The target is an AAA family ATPase from Peptostreptococcaceae.

Target sequence: MSKVIMMCGVCGSGKTTFAKKKEKEGFIRISIDEEMWKLYGARGIDYPNDNYEELSSIVESKLQNDIVNYIKEDKNLVIDFSFWNKSTRKYYKNFLEELGADIQLIYLKIDKETLKKRIESRNKNHDANSQFIDEKTFEMYYNGFEEPKDEGEVVITFFDK

Starting minibinder: QPSPGTLRIVAAMDPDDEDLLVDFIDAVLAAHQEYRRAVRRNPGDGPAFYRQFERQAEELVEAYERRLERQ

Structure prediction before any mutation:
Amino acid sequence: MSKVIMMCGVCGSGKTTFAKKKEKEGFIRISIDEEMWKLYGARGIDYPNDNYEELSSIVESKLQNDIVNYIKEDKNLVIDFSFWNKSTRKYYKNFLEELGADIQLIYLKIDKETLKKRIESRNKNHDANSQFIDEKTFEMYYNGFEEPKDEGEVVITFFDK
Amino acid sequence: QPSPGTLRIVAAMDPDDEDLLVDFIDAVLAAHQEYRRAVRRNPGDGPAFYRQFERQAEELVEAYERRLERQ
């Protein structure tokens, strides 16, 4: 039975850091951002920003096929998607359950000011997981994020001390 | 309760120690998995297993925060 970890959190929450560590431990990391970077490059530089939703939909469909194959092979997965809204999380939970996977949903929650600082630091890098996010785009992501509730989630809320 | 419960925990963070953070998250998930297995084997004892999971998570937070303070 495949173990599948669904990572949930706003950009900068640490979900990619955790997912990469699980990958080093033998989990298969499934990431839309990594696949987009691999296939198309940097958003807004190597392809128009307006194309992102179309291209990411194609990539997501490809990754869903990969997930099916990995679960058939009894691989353990960490799915590093945004999981921004409840309907998407419900879709993936049902999709994975029908494949016979054992699913954990983890929500990494960090306060807005800390997230902003982490994004500002990340914007200095240039890779799949550190693509530039301006303040307006961050505000849209943060305010549009639908926190999980009654979805069987583990929530870890972090603050700076 | 027969289904897995939501666990909400609060912990300090040090952005400069990713290994400590990842180890903590991994420990919480492992404890949650133990809880889920226990409920599947004995669904009628779900509330007791949840309380045990909560105590475990609190201990993990305390251990993590002690390590964080020593850094």

All structures and binding effects described here are inferred by computation, not observed in experiments.

Trial 1: what does A12->K/I25->T do to the starting binder?

Result: The pair is predicted to diminish binding sharply. On the binder's strand, A12 rests against target K161, whereas the lysine only grazes F159 and K161. In the first helix, threonine keeps I25's contacts with target F18 and I156 but loses L108. Like-charge repulsion or a poorly filled greasy patch could be responsible.

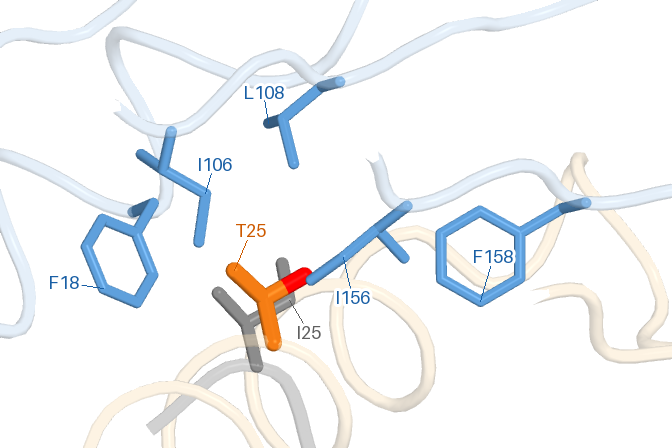
I25->T near target F18, L108 and I156, with the old side chain gray, the new one orange and target residues blue. Dashes in these pictures mark polar contacts in a single prediction; the text counts only contacts that most of the models share.

Trial 2: how does E18->D/F24->Q, in the first helix, fare?

Result: Predicted binding falls steeply, and no reliable bound structure emerges. In the incumbent, still the starting design, E18 touches target T17 and F24 covers target I156 and F158. Polar glutamine plausibly suits that surface poorly, though either swap could be at fault.

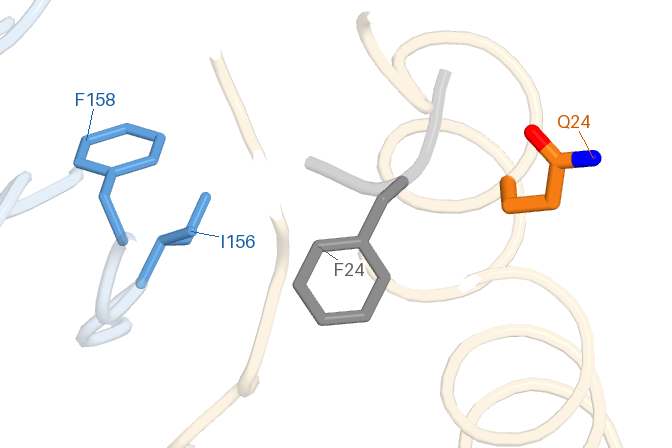
F24->Q beside target I156 and F158.

Trial 3: what about M13->I/V22->L?

Result: Binding is predicted to stay about level. Isoleucine preserves the strand's backbone hydrogen bond to target F159 but gives up methionine's packing against I110 and F158. Leucine, in the first helix, adds target T17 to valine's contacts with F18 and K21. Loss and gain may cancel.

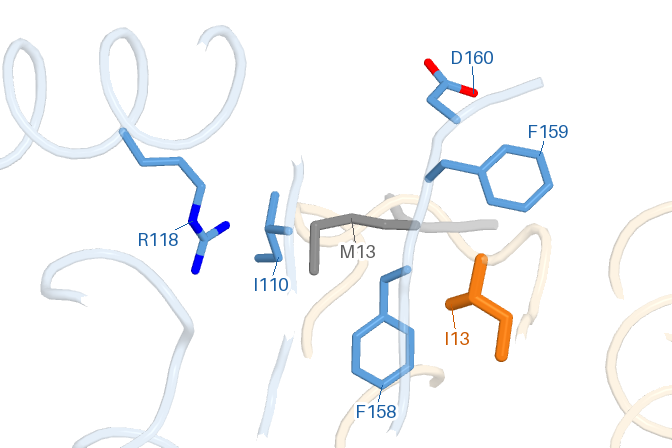
M13->I near target I110, F158 and F159.

Trial 4: what happens with E18->R alone?

Result: This swap is predicted to diminish binding greatly, leaving the binder's placement uncertain. Glutamate's contact with target T17 hardly explains so large an effect. The position may be sensitive to charge or side-chain shape.

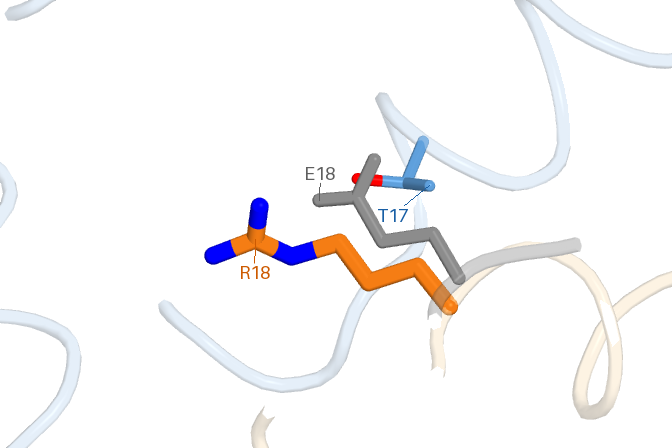
E18->R beside target T17.

Trial 5: does R8->Q/R36->M make a difference?

Result: Little changes in predicted binding. On the strand, glutamine still lies against target V155 but loses the salt bridge to E153. In the first helix, methionine trades arginine's bonds to target D102 and the I103 backbone for packing on Q104. These salt bridges appear dispensable, although a new hydrogen bond from binder Q33 to target K3 may compensate.

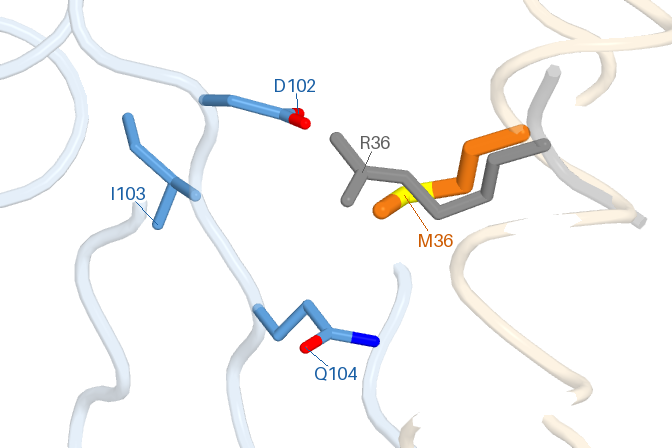
R36->M near target D102, I103 and Q104.

Trial 6: what comes of A12->P/Q56->E?

Result: Together they are predicted to boost binding, and the variant becomes the incumbent. Proline keeps alanine's contact with target K161 and adds F159; its ring may also stiffen the strand. Position 56, in the binder's second helix, has no lasting target contact before or after. Proline is the likelier contributor, but it is not tested alone.

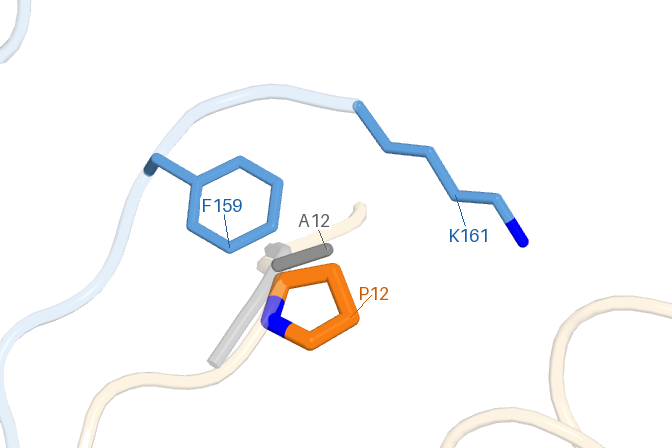
A12->P beside target F159 and K161.

Trial 7: how does the new incumbent respond to I9->H/L29->F?

Result: The prediction is for much weaker binding, with no dependable pose. Binder I9 pairs its backbone with target V155 and T157 and packs against I156, while helical L29 nestles among target I5, F18 and I106. Histidine may be too polar, or phenylalanine too bulky.

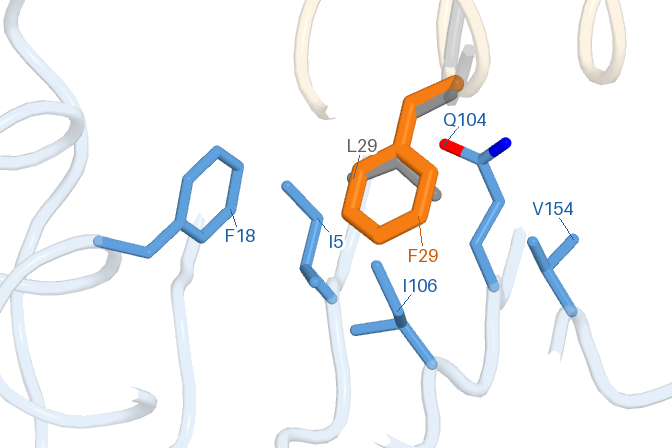
L29->F, overlaid on the earlier design's pose, near target I5, F18 and I106.

Trial 8: what does V10->T do on the strand?

Result: It is predicted to boost binding and is carried forward. Both side chains lie against target F159, so the contacts do not explain the gain. Threonine retains the branched shape that suits strands, and its hydroxyl may be more comfortable near water.

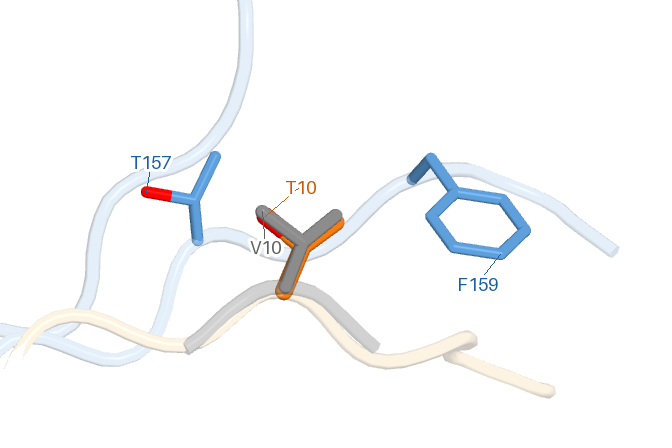
V10->T beside target T157 and F159.

Trial 9: where does P12->E/E18->Y lead?

Result: Modelled binding drops heavily. The new glutamate keeps proline's contacts with target F159 and K161 and forms a salt bridge to K161. Tyrosine still touches target T17 and adds a hydrogen bond to R118. Extra bonds evidently guarantee nothing. Losing proline's rigidity or disturbing position 18, already sensitive in trial 4, may outweigh them.

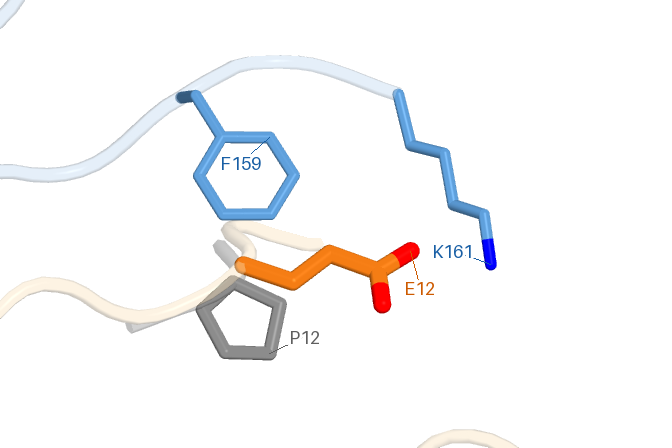
P12->E beside target F159 and K161.

Trial 10: what is the effect of V22->L/E34->R, both in the first helix?

Result: A boost in binding is predicted, and both swaps join the incumbent. Leucine again reaches target T17 as well as F18 and K21, while neither residue at 34 steadily touches the target. Binder D26 replaces D19 as the salt-bridge partner of target K21, and binder R40 bridges to target D102. Fuller packing may help, but leucine also appeared in the neutral trial 3, so the credit is unresolved.

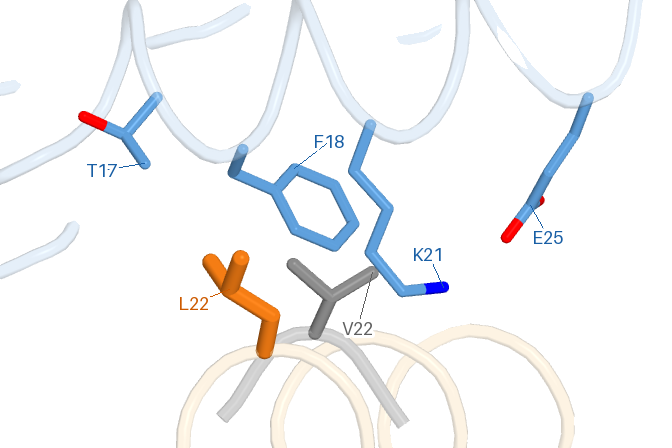
V22->L near target T17, F18 and K21.

Trial 11: does T6->S/M13->L shift the balance?

Result: Predicted binding holds steady. In the loop before the strand, threonine simply leans on target E153, whereas serine hydrogen-bonds to G152 and E153. Leucine keeps methionine's packing on target F158 and backbone bond to F159, but loses I110 and the backbone bond to K161.

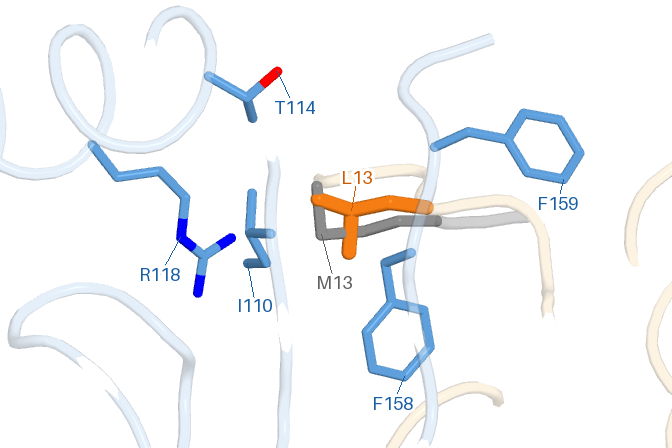
M13->L near target I110, F158 and F159.

Trial 12: and T6->S by itself?

Result: No real change in binding is predicted. Serine again hydrogen-bonds to target G152 and E153 in place of threonine's packing. Such bonds in a loop probably gain little over bonds to water.

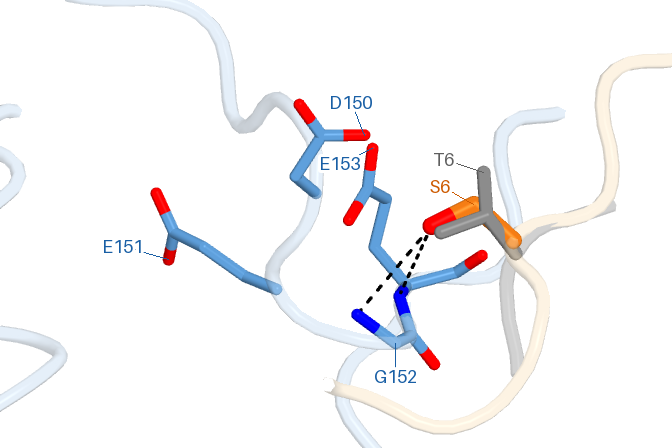
T6->S beside target G152 and E153.

Trial 13: what follows from Q33->E in the first helix?

Result: The swap is predicted to leave binding much as it was. Glutamine's hydrogen bond to target K3 becomes a salt bridge, but the new negative charge also sits near target D102. Attraction and repulsion may offset each other.

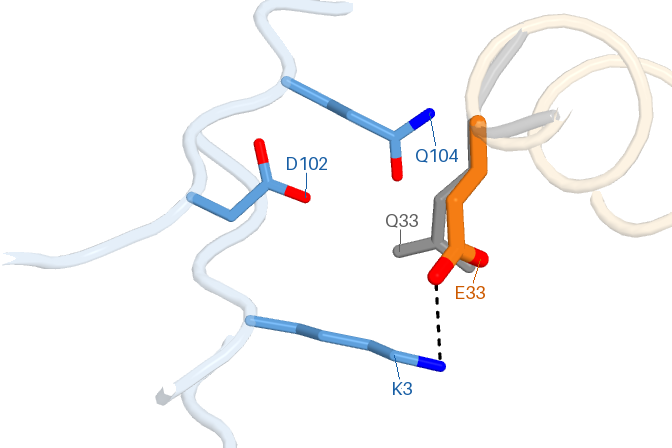
Q33->E near target K3 and D102.

Trial 14: how about R37->H, a turn further along?

Result: Computed binding is essentially unchanged. Arginine has no persistent target contact in the incumbent, and histidine only brushes target D102, suggesting a peripheral position.

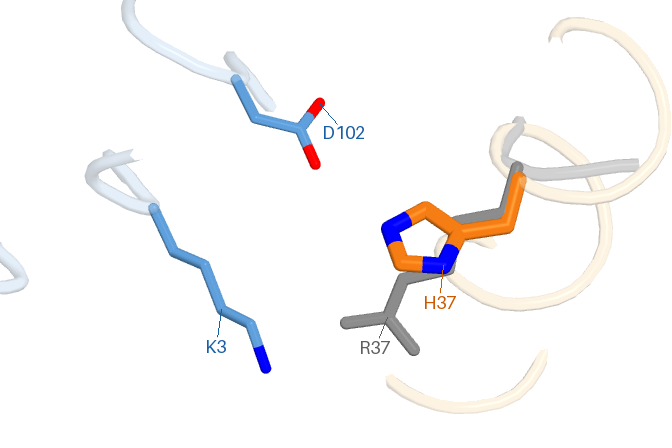
R37->H near target K3 and D102.

Trial 15: what if Q33->A shortens the side chain?

Result: The predicted effect on binding is negligible. Alanine gives up the hydrogen bond and packing with target K3 and just skims Q104. As with glutamate here, the contact with K3 seems to count for little.

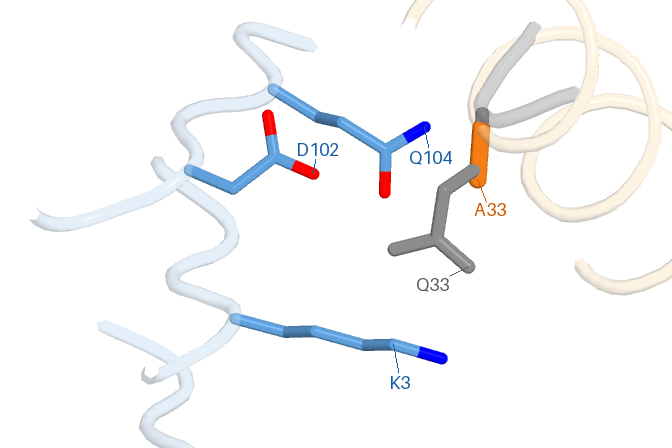
Q33->A near target K3 and Q104.

Trial 16: what does M13->L/G46->A bring?

Result: Binding is expected to match the incumbent's. This time leucine packs against both target I110 and F158, as methionine does, though it again lacks the backbone bond to K161. Position 46, in the second helix, makes no stable target contact either way.

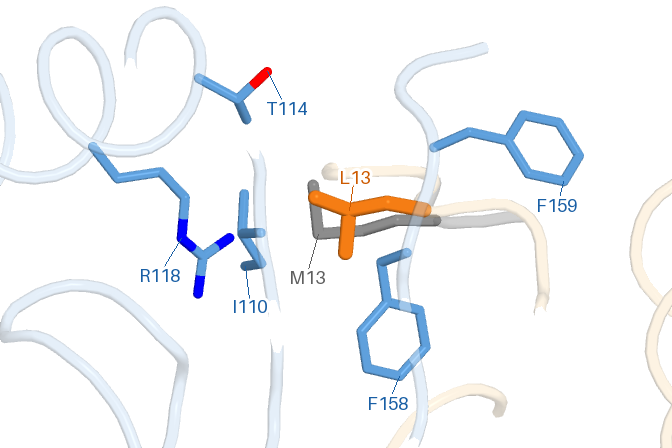
M13->L among target I110, F158 and F159.

Trial 17: how does I25->W/Q33->T turn out?

Result: This pair is predicted to diminish binding severely. Tryptophan retains isoleucine's contacts with target F18, L108 and F158 but loses I156, and binder D26 parts from target F18 and K21. Threonine hydrogen-bonds to target K3, as glutamine does, and to Q104. Since position 33 tolerates other swaps, tryptophan's bulk is the likelier cause.

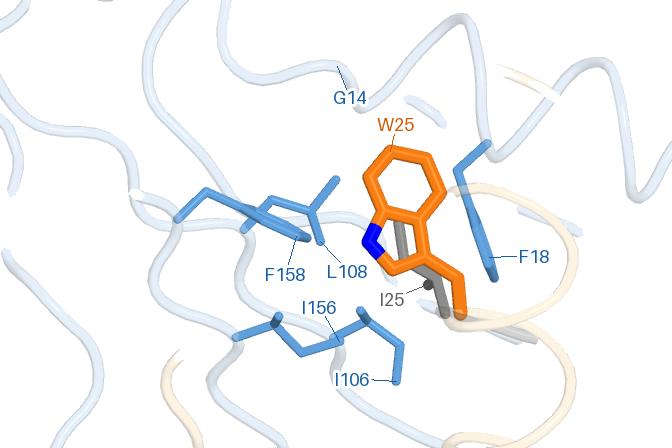
I25->W among target F18, L108, I156 and F158.

Trial 18: what do T6->S/Q33->E do in combination?

Result: Once more, predicted binding barely moves. Serine hydrogen-bonds to target G152 and E153, and glutamate forms its salt bridge to target K3 while lying near D102. Neutral separately, the swaps are neutral together.

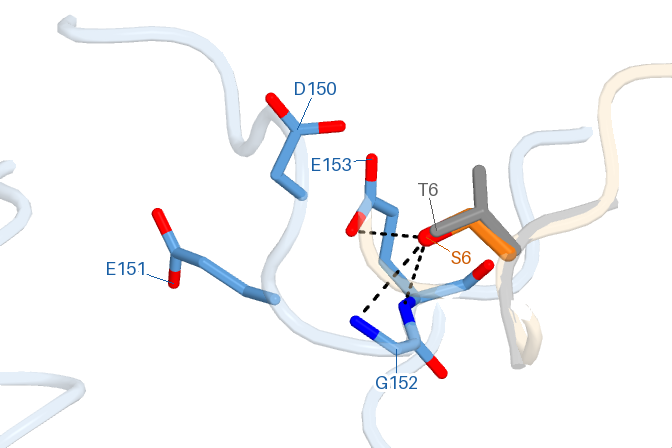
T6->S near target G152 and E153.

The best design is the incumbent from trial 10, carrying V10->T/A12->P/V22->L/E34->R/Q56->E. It is predicted to bind far better than the start, with a confidently modelled interface.

Final sequence: QPSPGTLRITAPMDPDDEDLLLDFIDAVLAAHQRYRRAVRRNPGDGPAFYRQFEREAEELVEAYERRLERQ

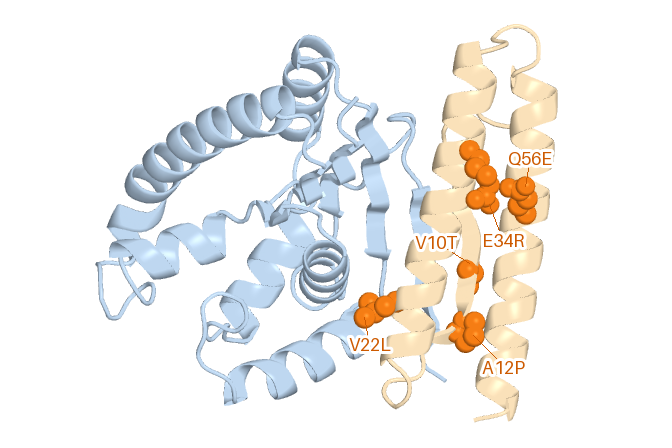
The final complex, with the target pale blue, the binder pale orange and side chains that differ from the start as orange spheres.

The predictions favor a binder strand whose residues 7, 9, 11 and 13 pair their backbone with the target stretch from E153 to K161. Threonine at 10 and, less certainly, proline at 12 suit the surface at target F159, while 13 accepts methionine, leucine or isoleucine.

They also favor well-fitted hydrophobic side chains, binder I9, L22, F24, I25 and L29, over the patch formed by target I5, F18, I106, L108, I156 and F158. More polar or bulkier replacements at 9, 24, 25 and 29 are best avoided, as are charges at 12, though all were tried only in pairs. Glutamate is worth keeping at binder position 18, where every replacement accompanies a large predicted loss. Binder positions 6, 8, 33, 36 and 37 appear forgiving, and adding polar bonds around this rim brings no predicted gain.